The target is acylphosphatase from Selenomonadaceae.

Target sequence: MSTVIRRYACAEGRVQGVGFRMFVRQQAVMRDITGWVKNMSDGTVTMELQGAADAVEAAFDAMRAGNMFIRVDHLTIEERALLDGERSFDVRY

Starting minibinder sequence: EPFPISFEEILRNLAGIIPGGKFEPLFAIIRAPGLSREEKRRRLREFFRQFDMEPSDEVLDELIKQQ

Folding the sequences together gives this model.
């Protein structure tokens, strides 16, 4: 049982140039999450995720777990207002 | 950490990044006859950039060692 939420997040760590944005997109698509993810010039990756609360939390848990290439050292999460009509998860450049 | 990270382990971790099991171009580069190590590195870097990855030379060399 889960309400729809929207979260902003900023990931710090070994998160750029390691496939992290593609990893986040795959987590989002498999869980019916919409939003976006973007590399920042300061080395962080920022994103917004909208979907069922348990799906969004599971996506963040997968990011925290990482893999041999991806290491999330810190994930700052903030609430955001829902967007109407968002239908995709986009990798922004 | 125990070295070596196996070719299989590398592929397993790439599956979370590279969609749909699109590994055939990776294998084609690794198995290509007549390419130098540096040439394989260059082609692998191009392949990985499609997926937002810039692996270290150590990772590339480990992939190239696979036969």
């Amino acid at each position: 049982m889960s309400t729809v939420i929207r979260r902003y997040a900023c990931a710090e760590g070994r998160v750029q140039g390691v496939g992290f944005r593609m990893f986040v997109r795959q987590q989002a698509v498999m869980r019916d999450i919409t939003g976006w993810v973007k590399n920042m010039s300061d080395g962080t990756v920022t994103m917004e995720l909208q979907g069922a609360a348990d799906a969004v939390e599971a996506a963040f848990d997968a990011m925290r777990a990482g893999n041999m290439f991806i290491r999330v050292d810190h994930l700052t999460i903030e609430e955001r207002a829902l967007l109407d009509g968002e239908r995709s998860f986009d990798v922004r450049y | 950490e125990p070295f070596p990270i196996s070719f299989e382990e590398i592929l397993r971790n790439l599956a979370g990044i590279i969609p749909g099991g699109k590994f055939e171009p990776l294998f084609a580069i690794i198995r290509a006859p007549g390419l130098s190590r540096e040439e394989k590195r260059r082609r692998l870097r191009e392949f990985f950039r499609q997926f937002d990855m810039e692996p270290s030379d150590e990772v590339l060399d480990e992939l190239i060692k696979q036969q």

All structures and effects on binding described here are computed predictions, not laboratory measurements.

The first design makes two changes to the starting binder, E54R and V59A. Glu54, in a loop, hydrogen-bonds backbone to backbone with target Gly17, and Val59, in helix 4, rests against target Phe69. In this variant, interaction with the target is predicted to be strongly disfavoured, so the starting binder remains the incumbent, the best design so far. No reliable placement of the variant emerges. Alanine may be too short to cover the Phe69 ring, but the charge reversal at 54 could also contribute.

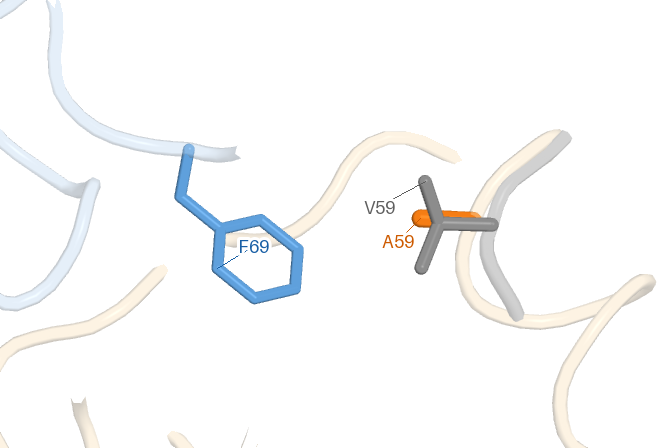
V59A laid onto the earlier pose beside target Phe69, with the old side chain gray, the new one orange and the target blue. Throughout, dashed lines are the polar contacts of just the one model drawn; the text follows the consensus of the predictions, so the two can differ.

The next design pairs I10M with F51N. Ile10, in helix 1, lies against target Met68, while Phe51, in helix 3, only grazes target Gly19 and Met22. Following these changes, the modelled complex shows severely impaired binding. The binder's position becomes uncertain. Trading a branched side chain for a flexible one may loosen the Met68 contact, or losing the aromatic ring may unsettle the binder's own fold.

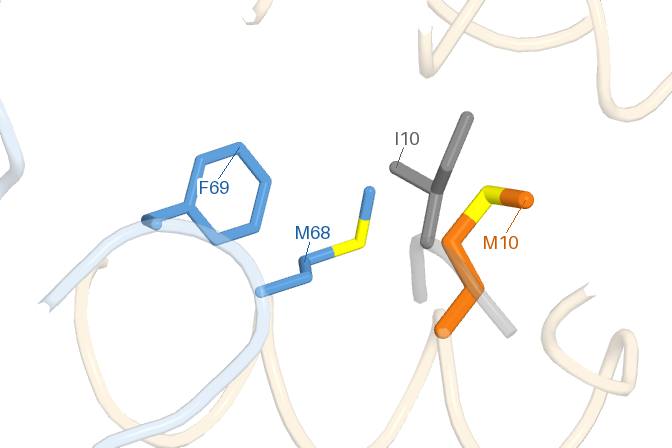
I10M with target Met68 and Phe69.

I5K and A15D put charges where the binder's loop residue Ile5 meets target Met68 and where Ala15, in helix 1, brushes target Gln26. According to the prediction, they leave the binder about as good at holding the target, and the incumbent stays. Lys5 still lies against Met68, probably through the hydrocarbon part of its side chain, and Asp15 remains marginal to Gln26.

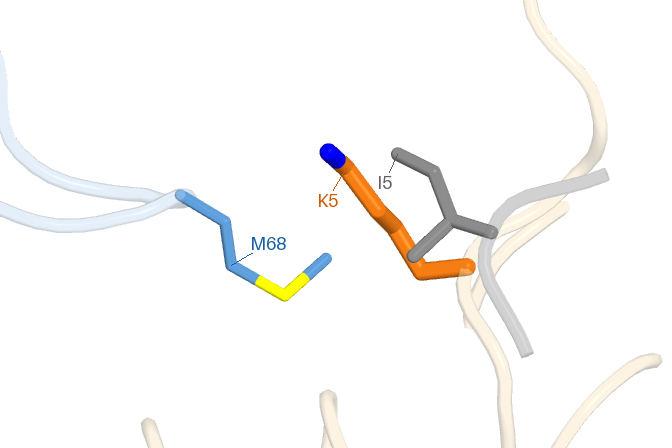
I5K beside target Met68.

G16S and E54Q alter binder residues that hydrogen-bond through their backbones, Gly16 of helix 1 to target Gln26 and Glu54 to target Gly17. Set against the incumbent, the design is computed to be roughly equivalent and is not kept. Both bonds persist, and Ser16 adds packing against target Phe23 and a hydrogen bond to target Asn67. The contacts do not explain why these additions bring no clear gain.

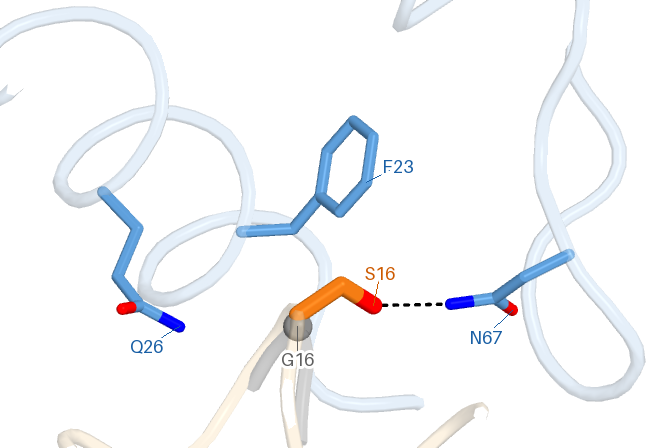
G16S with target Phe23, Gln26 and Asn67.

I5Y, on its own, replaces the loop isoleucine that touches target Met68. With this change, interaction with the target is expected to be favoured, and the design becomes the incumbent. Tyr5 has the same partner, so the likely gain is in the quality of the contact: an aromatic ring offers methionine a broad face and can interact well with its polarisable sulfur.

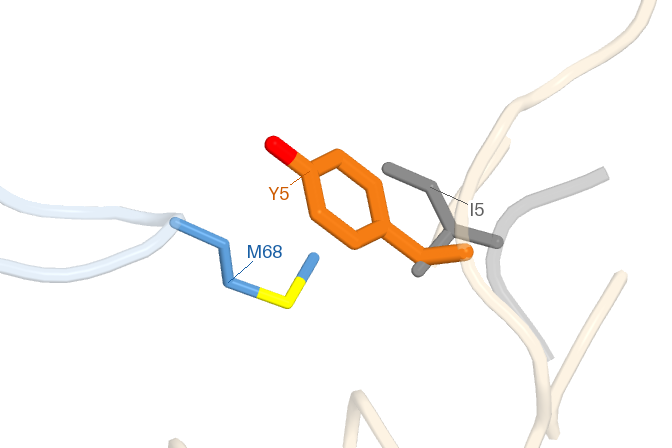
I5Y beside target Met68.

With Tyr5 carried forward, I17F enlarges a helix 1 residue that sits against target Gly19 and hydrogen-bonds through its backbone to target Gln26. After this change, predicted binding is greatly impaired. There is no dependable pose to inspect, but packing against a glycine means lying close to the target's main chain, where a rigid phenyl ring may not fit.

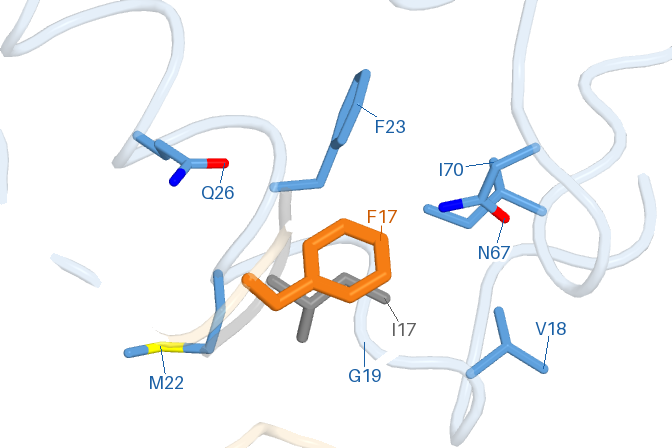
I17F among target residues including Gly19, Met22, Phe23 and Gln26.

I10G and A15P both fall in helix 1, where Ile10 contacts target Met68 and Ala15 skims target Gln26. The prediction is that they make the binder far worse at holding the target. It cannot be docked with any certainty. Either change could be responsible: glycine removes a hydrophobic side chain and loosens a helix, while proline lacks the amide hydrogen that helical bonding uses.

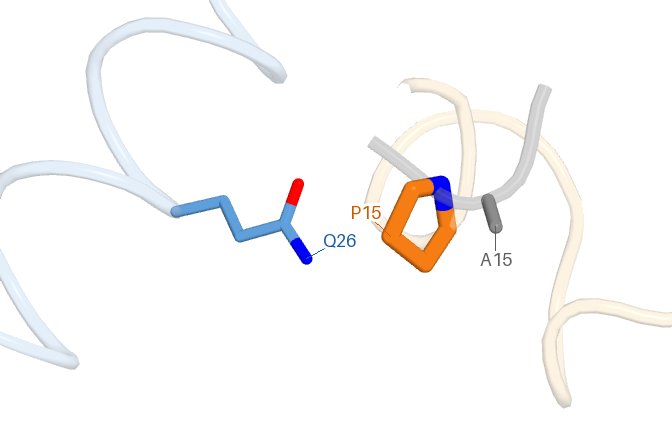
A15P near target Gln26.

Another design combines I10E, at the contact with target Met68, and E54Q, at the backbone link to target Gly17. Relative to the incumbent, it is computed to be much worse. Again the complex has no trustworthy arrangement. Since Gln54 was tolerated earlier alongside Ser16, suspicion falls on Glu10, which would bring a carboxylate into a hydrophobic contact.

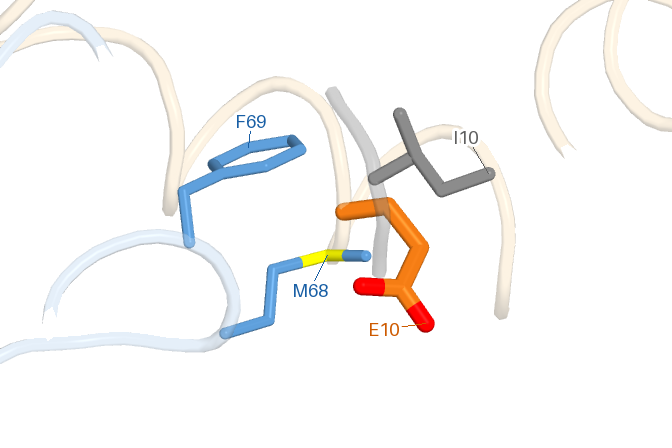
I10E laid onto the earlier pose, with target Met68 and Phe69.

A15Q comes with D52E. Ala15 has only glancing contact with target Gln26, whereas the loop residue Asp52 makes backbone-to-backbone hydrogen bonds with target Val18 and Gly19, forms a salt bridge with target Arg21 and leans on target Met22. In this variant, the interaction is predicted to be disfavoured. Yet Glu52 keeps all those contacts, Gln15 stays peripheral, and binder Ile17 now reaches target Phe69. No lost contact accounts for the result, though the longer glutamate may hold the salt bridge in a less comfortable geometry.

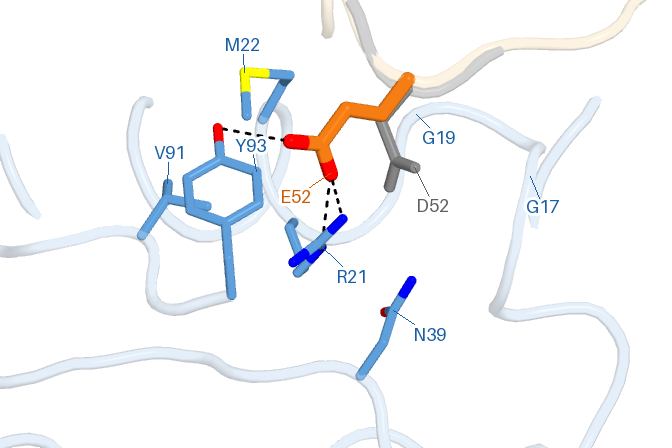
D52E among target residues including Gly19, Arg21 and Met22.

E24G and E54T remove glutamates from helix 2, where Glu24 has no lasting contact with the target, and from the loop, where Glu54 bonds to target Gly17. Following these changes, the modelled complex shows essentially unchanged binding, and neither is retained. Gly24 stays out of the interface and Thr54 keeps the bond, as one would expect of an interaction made by main-chain atoms.

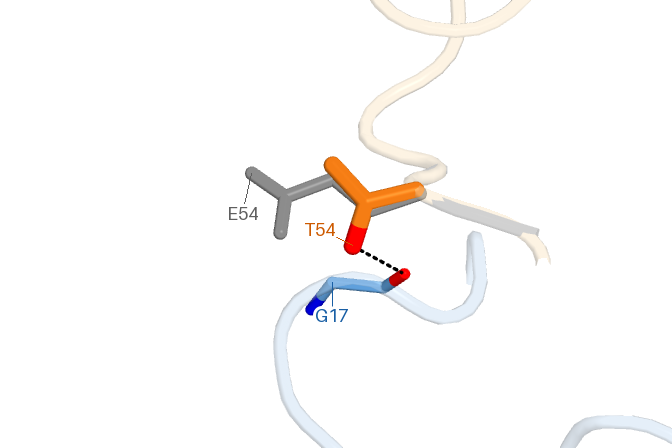
E54T beside target Gly17.

G16Q and E54R return to the binder residues whose backbones bond to target Gln26 and Gly17, respectively. According to the prediction, the pair makes the binder better at holding the target, and both join Tyr5 in the new incumbent. The backbone bonds survive, and Gln16 also lies against target Phe23 and hydrogen-bonds to target Asn67, while binder Asp52 loses its packing with target Met22.

Glutamine plausibly suits this spot by offering methylene groups to the ring and an amide to the polar neighbour. Still, Ser16 reached the same partners without a clear gain, and Arg54 may contribute, so the credit belongs to the pair. The result also suggests that V59A was the main liability in the first design, although the surrounding sequence differs.

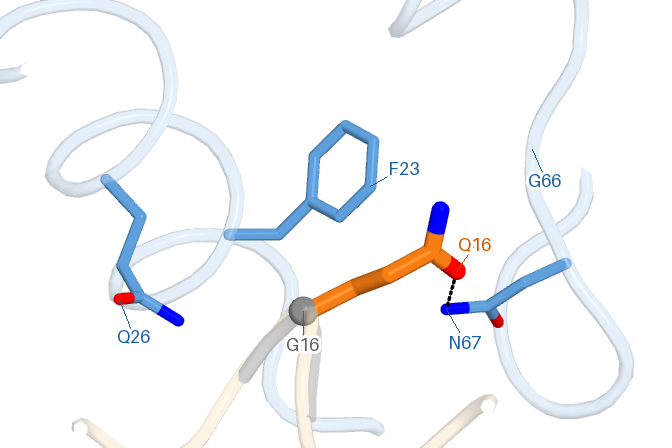
G16Q with target Phe23, Gln26, Gly66 and Asn67.

S6T and V59T introduce threonine at Ser6, a loop residue with no consistent target partner, and at Val59, which abuts target Phe69. Compared with the incumbent, the computed result is about the same, and the design is set aside. Thr6 finds no steady partner either. Thr59 maintains the Phe69 contact, probably because it has nearly the same branched shape as valine.

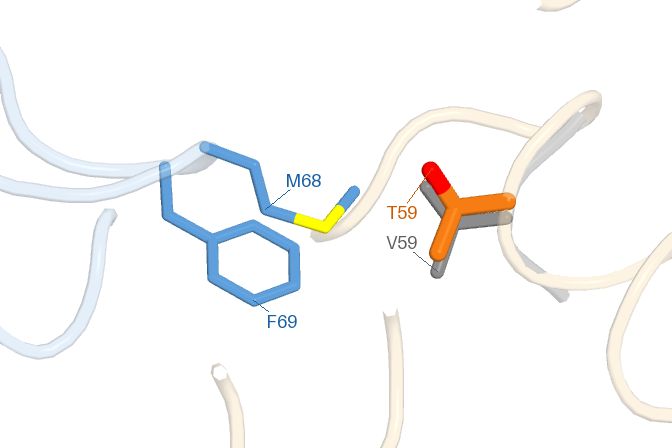
V59T with target Met68 and Phe69.

F51Y and D52T change neighbouring binder residues. Phe51 lightly touches target Gly19 and Met22, while Asp52 bonds to the backbone of target Val18 and Gly19 and pairs with target Arg21. With these changes, interaction with the target is expected to be disfavoured. Tyr51 remains marginal, Thr52 keeps the backbone bonds and binder Ile17 picks up target Phe69, but the salt bridge is gone. Losing the acidic partner for Arg21 is a likely cause, though an effect of the tyrosine cannot be excluded.

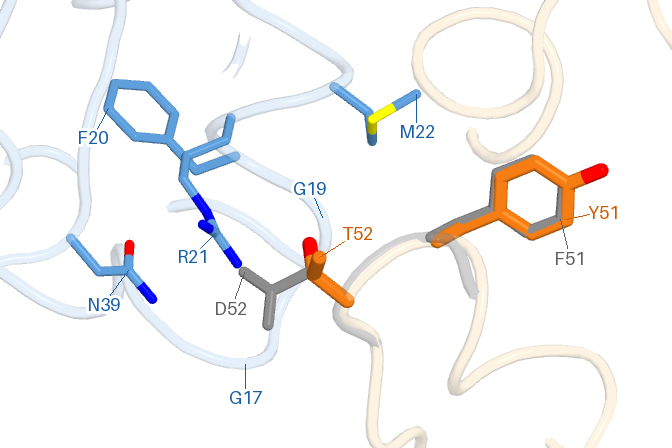
D52T and F51Y among target residues including Gly19, Arg21 and Met22.

V59T is then tried alone, at the helix 4 contact with target Phe69. After this change, predicted binding is much as before, and the incumbent keeps its valine. Thr59 again meets the ring. Taken with the alanine design, this suggests that size and shape matter more here than a wholly nonpolar side chain.

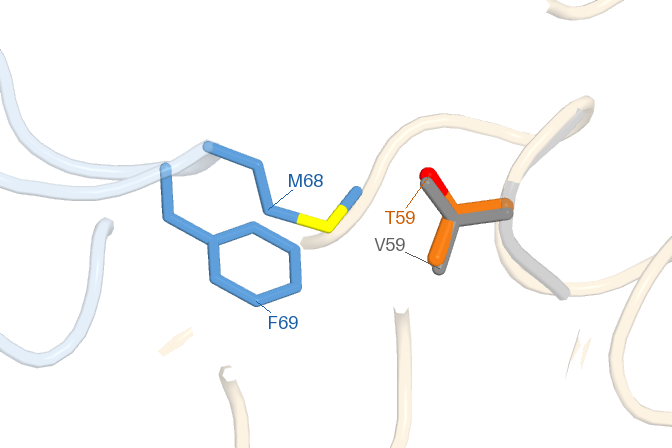
V59T as a single change, beside target Met68 and Phe69.

I17L moves a side-chain branch without changing the residue's size. In the incumbent, Ile17 nestles against target Gly19, Met22 and Ile70, with its backbone bonded to target Gln26. The prediction has this change making the binder far worse at holding the target. Leu17 keeps Gly19 and the Gln26 bond but exchanges Met22 and Ile70 for target Phe23 and Phe69. Together with I17F, this implies that the site selects for isoleucine's shape and that hydrophobicity alone is insufficient.

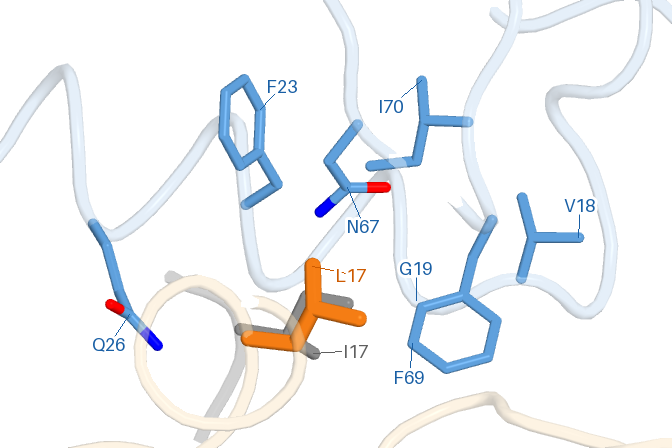
I17L among target residues including Gly19, Phe23, Gln26 and Phe69.

Q67H changes the binder's C-terminal residue, which makes no sustained contact with the target. Against the incumbent, it is computed to be about equal and is not adopted. The histidine likewise stays clear of the interface, which probably explains the indifference.

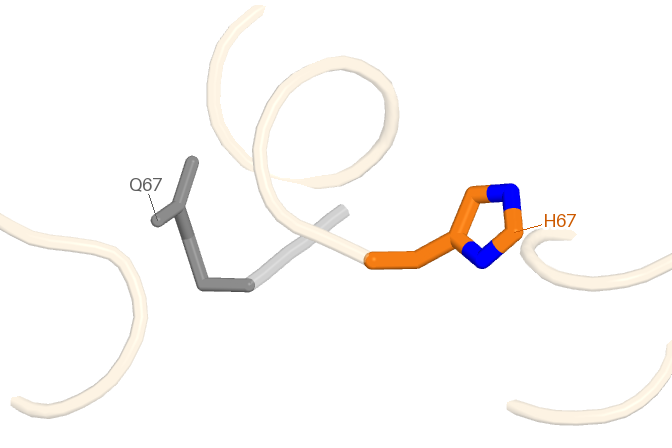
Q67H, with no target residue near enough to draw.

K22E reverses the charge of binder Lys22, a loop residue without a regular target partner. In this variant, the interaction is predicted to be largely unaffected, and the incumbent stands. Glu22 gains no partner, so the charge is presumably too remote to matter much.

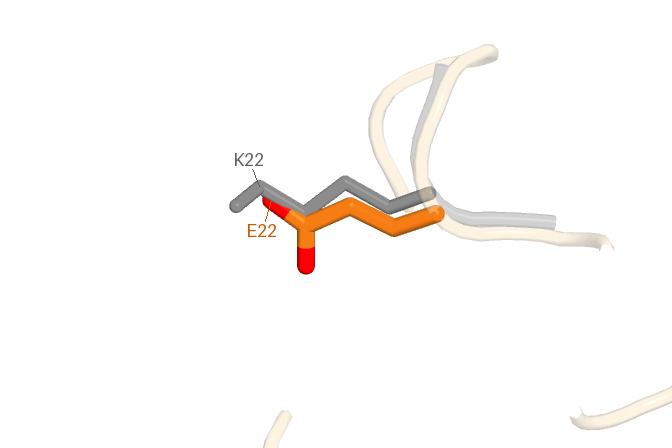
K22E, with no target residue near enough to draw.

The best design overall carries I5Y, G16Q and E54R. It is predicted to bind far better than the starting binder, and its interface is modelled with confidence.

Final sequence: EPFPYSFEEILRNLAQIIPGGKFEPLFAIIRAPGLSREEKRRRLREFFRQFDMRPSDEVLDELIKQQ

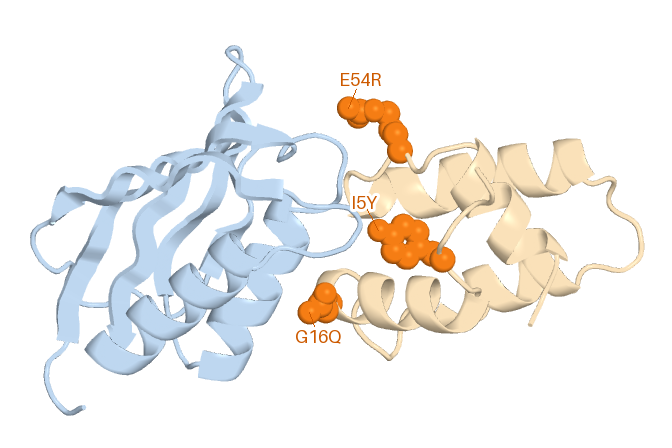
The whole final complex, with the target pale blue, the binder pale orange and the side chains changed by I5Y, G16Q and E54R as orange spheres.

The predictions favour a binder that covers the target's Met68–Phe69 loop with well-fitted, mostly hydrophobic side chains. Binder Tyr5 and Ile10 meet Met68, binder Leu14, Met53 and Val59 meet Phe69, and binder Asn13 lies along the loop and hydrogen-bonds to the Met68 backbone. Tyrosine at 5 is the only improvement traced to a single change. Position 10 appears to want isoleucine, though its replacements always came with another change, and position 59 accepts valine or threonine. Positions 13, 14 and 53 were never varied, so their preferences are unknown.

Along the target's stretch from Gly17 to Gln26, the predictions favour isoleucine at binder position 17 and aspartate at 52, opposite target Arg21. Binder position 54 bonds through its backbone and tolerates several polar side chains, with the best result coming from Arg54 paired with Gln16, which reaches target Phe23 and Asn67. The clearest things to avoid in the binder are leucine and phenylalanine at 17. On the less direct evidence of paired changes, it is also prudent to avoid replacing Ile10 or Asp52, shrinking Val59 to alanine, exchanging Phe51 for asparagine, or putting proline into helix 1.